Nanobody Mutations Against a Bacterial DUF2267 Protein

A methionine on one helix, its flexible, nonpolar side chain within reach of a binder, marked the site on this bacterial DUF2267 domain-containing protein. Structures and binding changes alike were computed from modelled interfaces, not measured.

Target sequence: MSMTGLDVFDSTIQKTNTWLKEIREALHLDDHVGNSPHPEETARRYAYHVLRAVLHQLRDRLTVEEAAQFAAQLPLLVRGIFFEGWDPTDKPLRLRHEEDFLMPIQEELHQIGLTISPQQAARVVFEVLNRHISAGEIADVRAMLPKAIRHLWPEPSAQTA

Starting nanobody sequence: QVQLQESGGGLVQAGGSLRLSCAASGSISSINGMGWYRQAPGKQRELLASINSDGKTAYADSVKDRFTISRDNAKNTVYLQINSLKPEDTAVYYCNSWRRIGTSQYEVYWGQGTQVTVSS

Residues were numbered sequentially along each chain, without an antibody numbering scheme. Initially, Trp98, Tyr106 and Val108 of the binder's CDR3 loop lay against that methionine, target Met103. Binder Ser50 and Ser104 hydrogen-bonded to target His110 and Gln57, respectively. Each round modified the best design so far, called the reference, and was compared with it.

Round 1. Mutating binder asparagine 52 to leucine, alanine 58 to phenylalanine, tyrosine 59 to phenylalanine and tryptophan 98 to arginine was predicted to be deleterious. The three CDR2 positions had contributed little contact, whereas Trp98 had rested on target Met103. Placing a charge against methionine may have been costly, but the variant could not be placed reliably and no single mutation could be blamed.

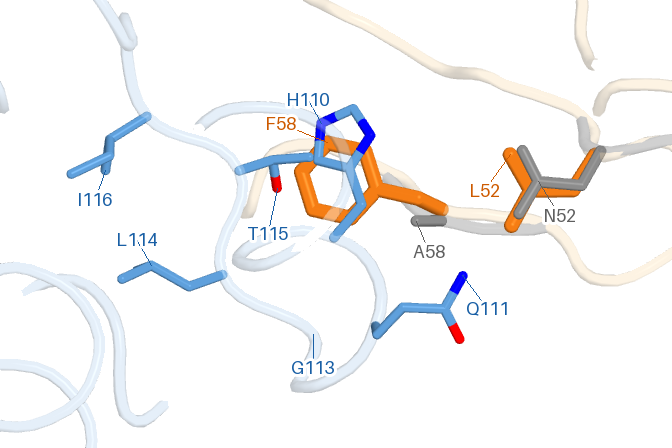
Binder alanine 58 to phenylalanine and asparagine 52 to leucine, overlaid on the earlier pose near target His110 and Thr115, with old side chains gray, new ones orange and target residues blue. Here and below, any dashes link polar atoms that lie close in one sampled model; some don't hold up in repeat predictions, and the text doesn't count them.

Round 2. Changing binder tyrosine 106 to asparagine was predicted to be deleterious. The tyrosine ring had covered target Met103, Pro104 and Glu107, and the variant had no dependable binding mode. A short, polar amide was probably a poor substitute for that broad surface.

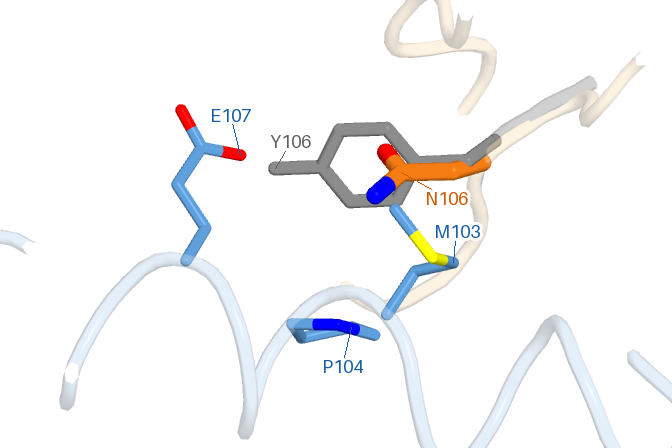
Binder tyrosine 106 to asparagine, overlaid on the earlier pose beside target Met103, Pro104 and Glu107.

Round 3. For binder tyrosine 106 to arginine, the predicted effect was deleterious, again with an uncertain pose. Arginine could in principle have paired with target Glu107, but the result suggested that the ring's packing on target Met103 and Pro104 mattered more. The starting design remained the reference.

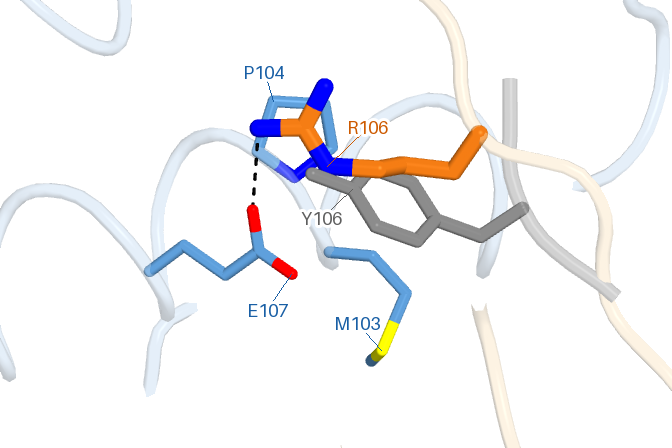
Binder tyrosine 106 to arginine, with target Met103, Pro104 and Glu107.

Round 4. Binder tryptophan 98 to leucine was predicted to be neutral and was not kept. Leucine preserved nonpolar contact with target Met103. The binder also shifted, bringing its framework Tyr37 onto that methionine and its Ser104 into packing and a hydrogen bond with target His56. These gains may have compensated for the smaller side chain.

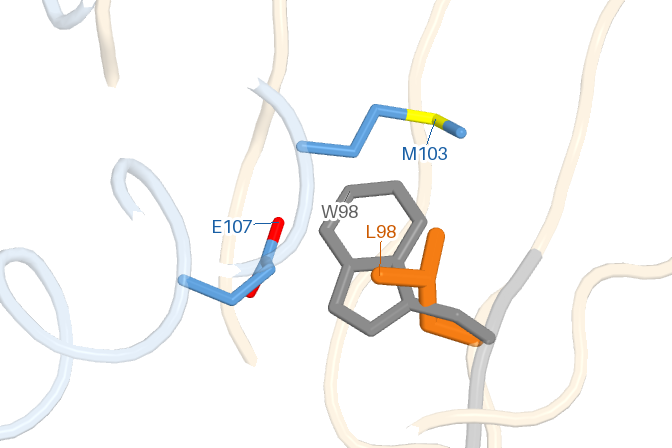
Binder tryptophan 98 to leucine near target Met103 and Glu107, with the old binder overlaid on the new pose.

Round 5. Together, binder alanine 58 to tyrosine, serine 104 to threonine, tyrosine 106 to phenylalanine and valine 108 to leucine were predicted to be strongly beneficial. Tyr58 leaned on target Thr115, which alanine had only grazed. Thr104 bonded to target Gln57 through a backbone hydrogen bond and added a hydrogen bond to target Asp60. Phe106 retained the tyrosine's contacts, and Leu108, like valine, lay on target Glu99 and Met103. The pose shifted, and binder Gln105 met target Leu93. Fuller packing and the extra bond plausibly helped, though credit could not be divided. All four mutations entered the reference.

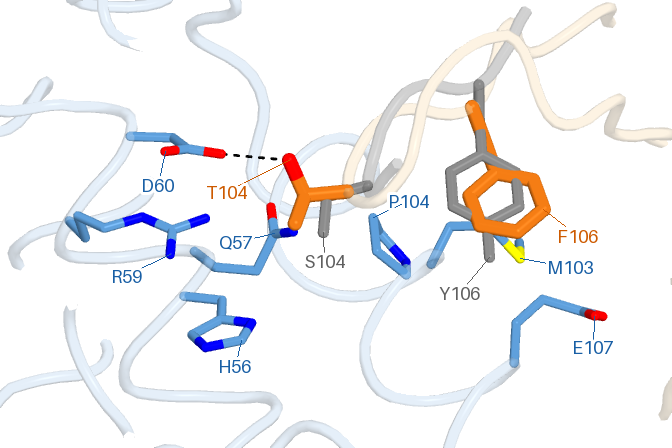
Binder tyrosine 106 to phenylalanine and serine 104 to threonine near target Gln57, Asp60, Met103, Pro104 and Glu107, with the old binder overlaid on the new pose.

Round 6. Replacing binder glutamine 105 with proline was predicted to be strongly deleterious. Glutamine had sat against target Leu93, while the variant found no convincing pose. Proline restricts the backbone and lacks an amide hydrogen, so it may have distorted CDR3 between two contacting residues.

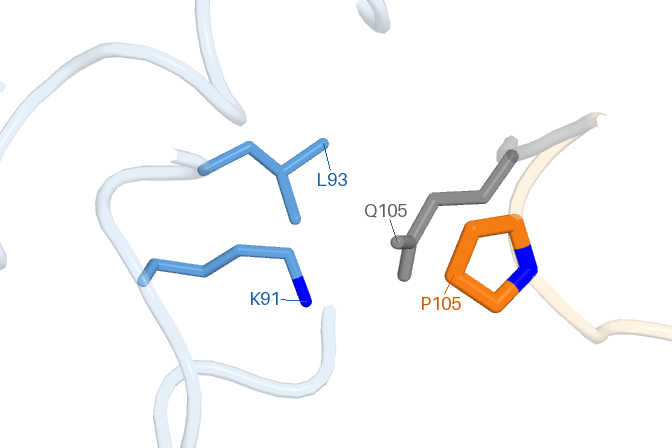
Binder glutamine 105 to proline, with target Lys91 and Leu93.

Round 7. The mutation of binder lysine 56 to arginine, in CDR2, was neutral in the prediction. Lysine had lain against target His110, whereas arginine hydrogen-bonded to that residue's backbone. The exchange seemed an even trade between two long, positive side chains, and the reference kept lysine.

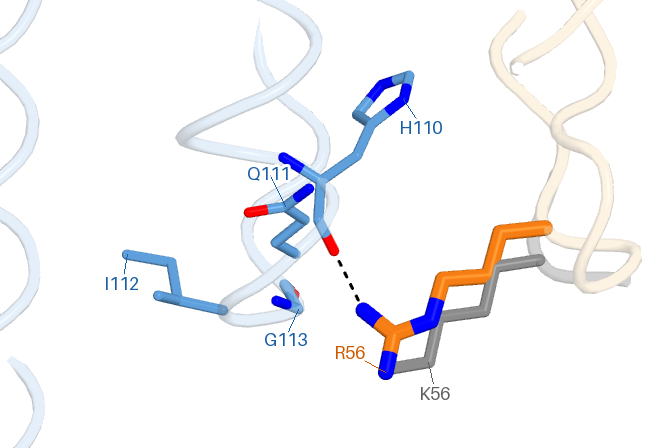
Binder lysine 56 to arginine, with target His110, Gln111, Ile112 and Gly113.

Round 8. Binder glutamine 105 to threonine was predicted to be beneficial. Glutamine had reached only target Leu93, but threonine touched both Leu93 and Leu95 in that target loop. Its compact, methyl-bearing side chain probably suited the leucines better than a long amide, without proline's backbone constraint. The variant became the reference.

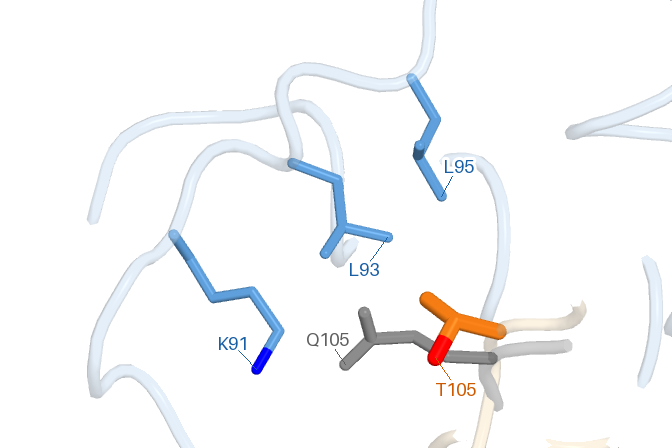
Binder glutamine 105 to threonine, with target Lys91, Leu93 and Leu95.

Round 9. Substituting tyrosine for binder asparagine 96 was predicted to be strongly deleterious. Asparagine, at the base of CDR3, had just brushed target Met103, and with tyrosine the complex was poorly defined. The ring may have crowded the side chains already gathered around the methionine.

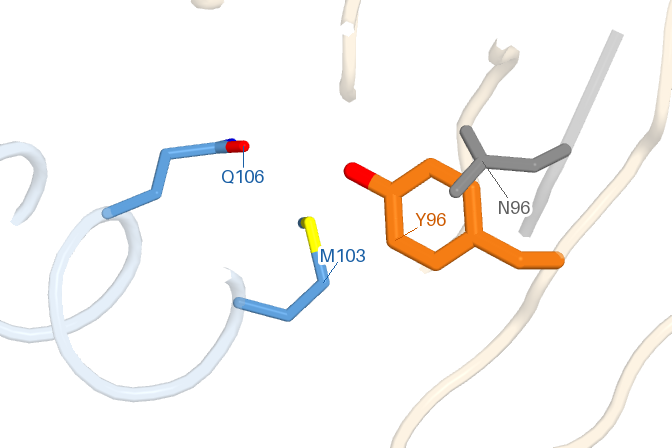
Binder asparagine 96 to tyrosine, with target Met103 and Gln106.

Round 10. Returning binder threonine 104 to serine was predicted to be deleterious. The hydrogen bonds to target Gln57 and Asp60 both survived, but packing against Asp60 disappeared. Since the side chains differ by one methyl group, that group appeared to supply useful contact, and threonine stayed.

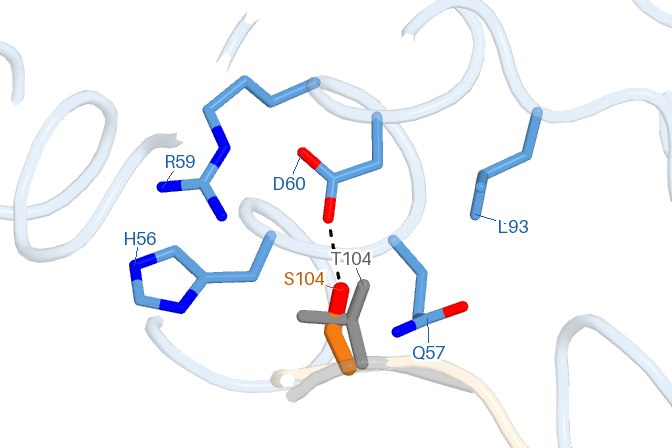
Binder threonine 104 to serine, with target His56, Gln57, Arg59 and Asp60.

Round 11. Combining binder asparagine 52 to serine, tyrosine 58 to phenylalanine, threonine 105 to asparagine and phenylalanine 106 to threonine was predicted to be strongly deleterious. No reliable pose emerged. Asn52 had only skimmed target His110, but the other three had been seated on target His110 and Thr115, the two loop leucines, and the Met103 patch, respectively. Losing the ring at binder position 106 echoed rounds 2 and 3, although its share was not isolated.

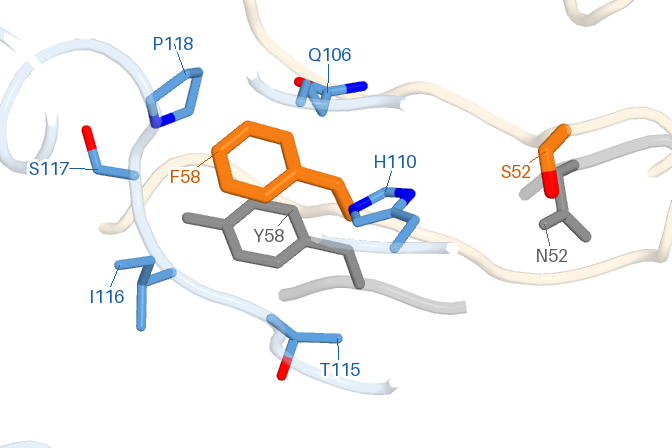
Binder tyrosine 58 to phenylalanine and asparagine 52 to serine, with target His110, Thr115, Ile116 and Ser117.

Round 12. With binder tyrosine 58 mutated to isoleucine, the predicted effect was strongly deleterious. Tyrosine had spanned target His110 and Thr115, and the variant's placement was uncertain. A shorter, branched side chain probably could not match the ring's reach and flat face.

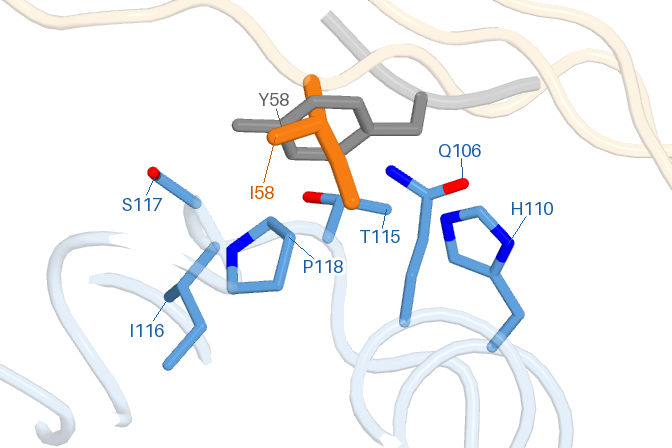
Binder tyrosine 58 to isoleucine, with target His110, Thr115, Ile116 and Ser117.

Round 13. Binder asparagine 32 to tyrosine, lysine 56 to tyrosine, arginine 100 to histidine and threonine 104 to lysine were jointly predicted to be strongly deleterious, leaving no credible pose. The first three positions had made little or no contact in this comparison. Thr104 had fitted against target Asp60, so lysine's length may have outweighed its complementary charge, but the other mutations could also have been responsible. The round 8 design remained the reference.

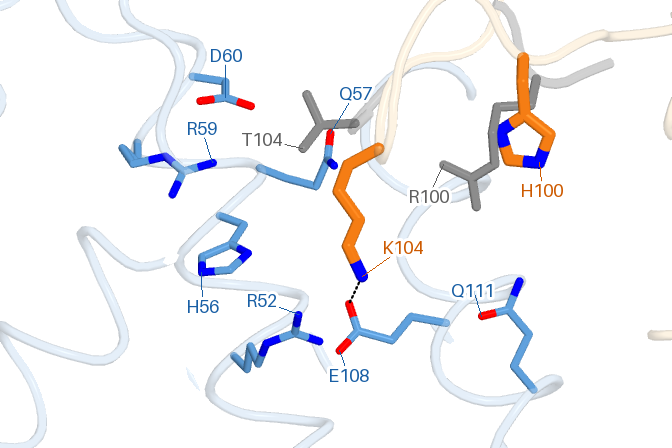
Binder threonine 104 to lysine and arginine 100 to histidine, with target Gln57, Asp60, Glu108 and Gln111.

Round 14. Changing binder isoleucine 31 to leucine, in CDR1, was predicted to be strongly beneficial. Neither side chain touched the target consistently. In CDR2, however, binder Asn52 gained a hydrogen bond to target Glu107 and packing on target His110, while binder Asp54 hydrogen-bonded to that histidine. Leucine may have repositioned the neighboring loop, though its own contacts offered no explanation. It was carried into the reference.

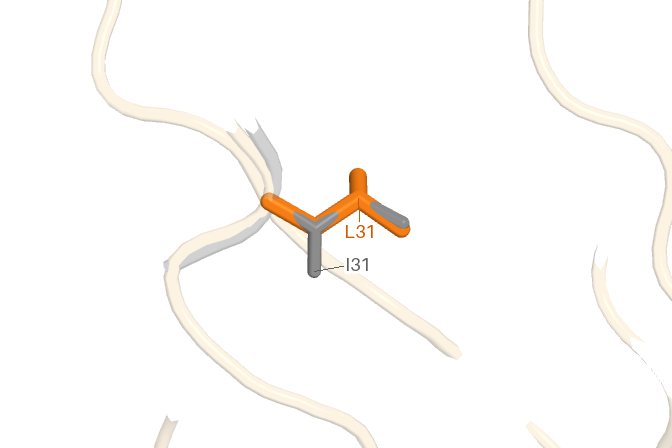
Binder isoleucine 31 to leucine, with no target residue close enough to draw.

Round 15. Binder tryptophan 98 to valine was predicted to be deleterious. Valine still met target Met103 and Glu107 but lacked tryptophan's hydrogen bond to the glutamate. The pose shifted, adding a backbone hydrogen bond from binder Gly33 to target Glu107 and packing of binder Tyr37 and Arg45 on target Met103 and Glu99, respectively. Meanwhile, binder Asn52 and Asp54 lost their hydrogen bonds, and Lys56 left target His110. Leucine had been tolerated in an earlier background, so valine's smaller size or the disturbed CDR2 contacts may have made the difference.

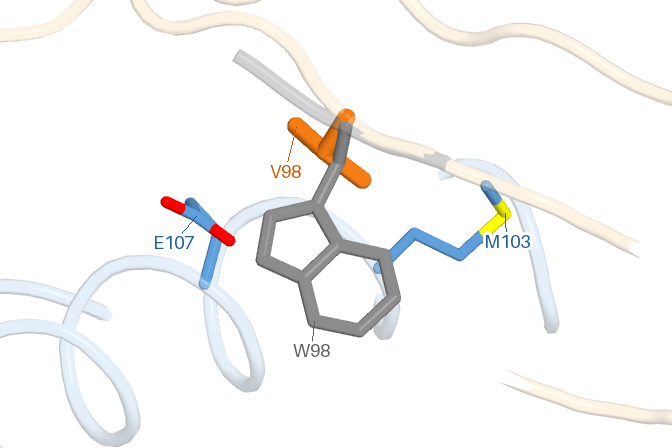
Binder tryptophan 98 to valine near target Met103 and Glu107, with the old binder overlaid on the new pose.

The round 14 design was the best overall, with a confidently modelled interface and a large predicted improvement over the start. It carried Leu31, Tyr58, Thr104, Thr105, Phe106 and Leu108.

Final nanobody sequence: QVQLQESGGGLVQAGGSLRLSCAASGSISSLNGMGWYRQAPGKQRELLASINSDGKTYYADSVKDRFTISRDNAKNTVYLQINSLKPEDTAVYYCNSWRRIGTTTFELYWGQGTQVTVSS

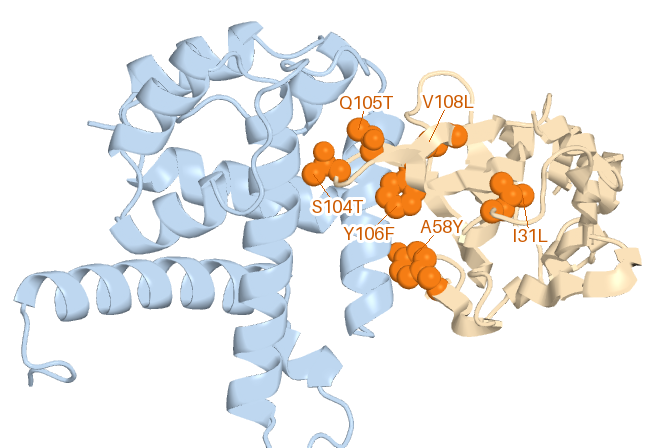
The final complex, with the target pale blue, the binder pale orange and side chains differing from the start as orange spheres.

The predictions favored surrounding target Met103 with nonpolar side chains: an aromatic ring at binder position 106, tryptophan at 98, which also bonded to target Glu107, and an aliphatic residue at 108. They favored threonine at binder 104 for target Gln57 and Asp60, and at 105 for target Leu93 and Leu95. In CDR2, the preferred design laid Tyr58 along target Thr115 to Ser117 and used Asn52 and Asp54 to bond to target Glu107 and His110, contacts that appeared with binder Leu31. The predicted liabilities were asparagine or arginine at binder 106, proline at 105, serine at 104, tyrosine at 96, and short, branched replacements for the rings at 58 and 98.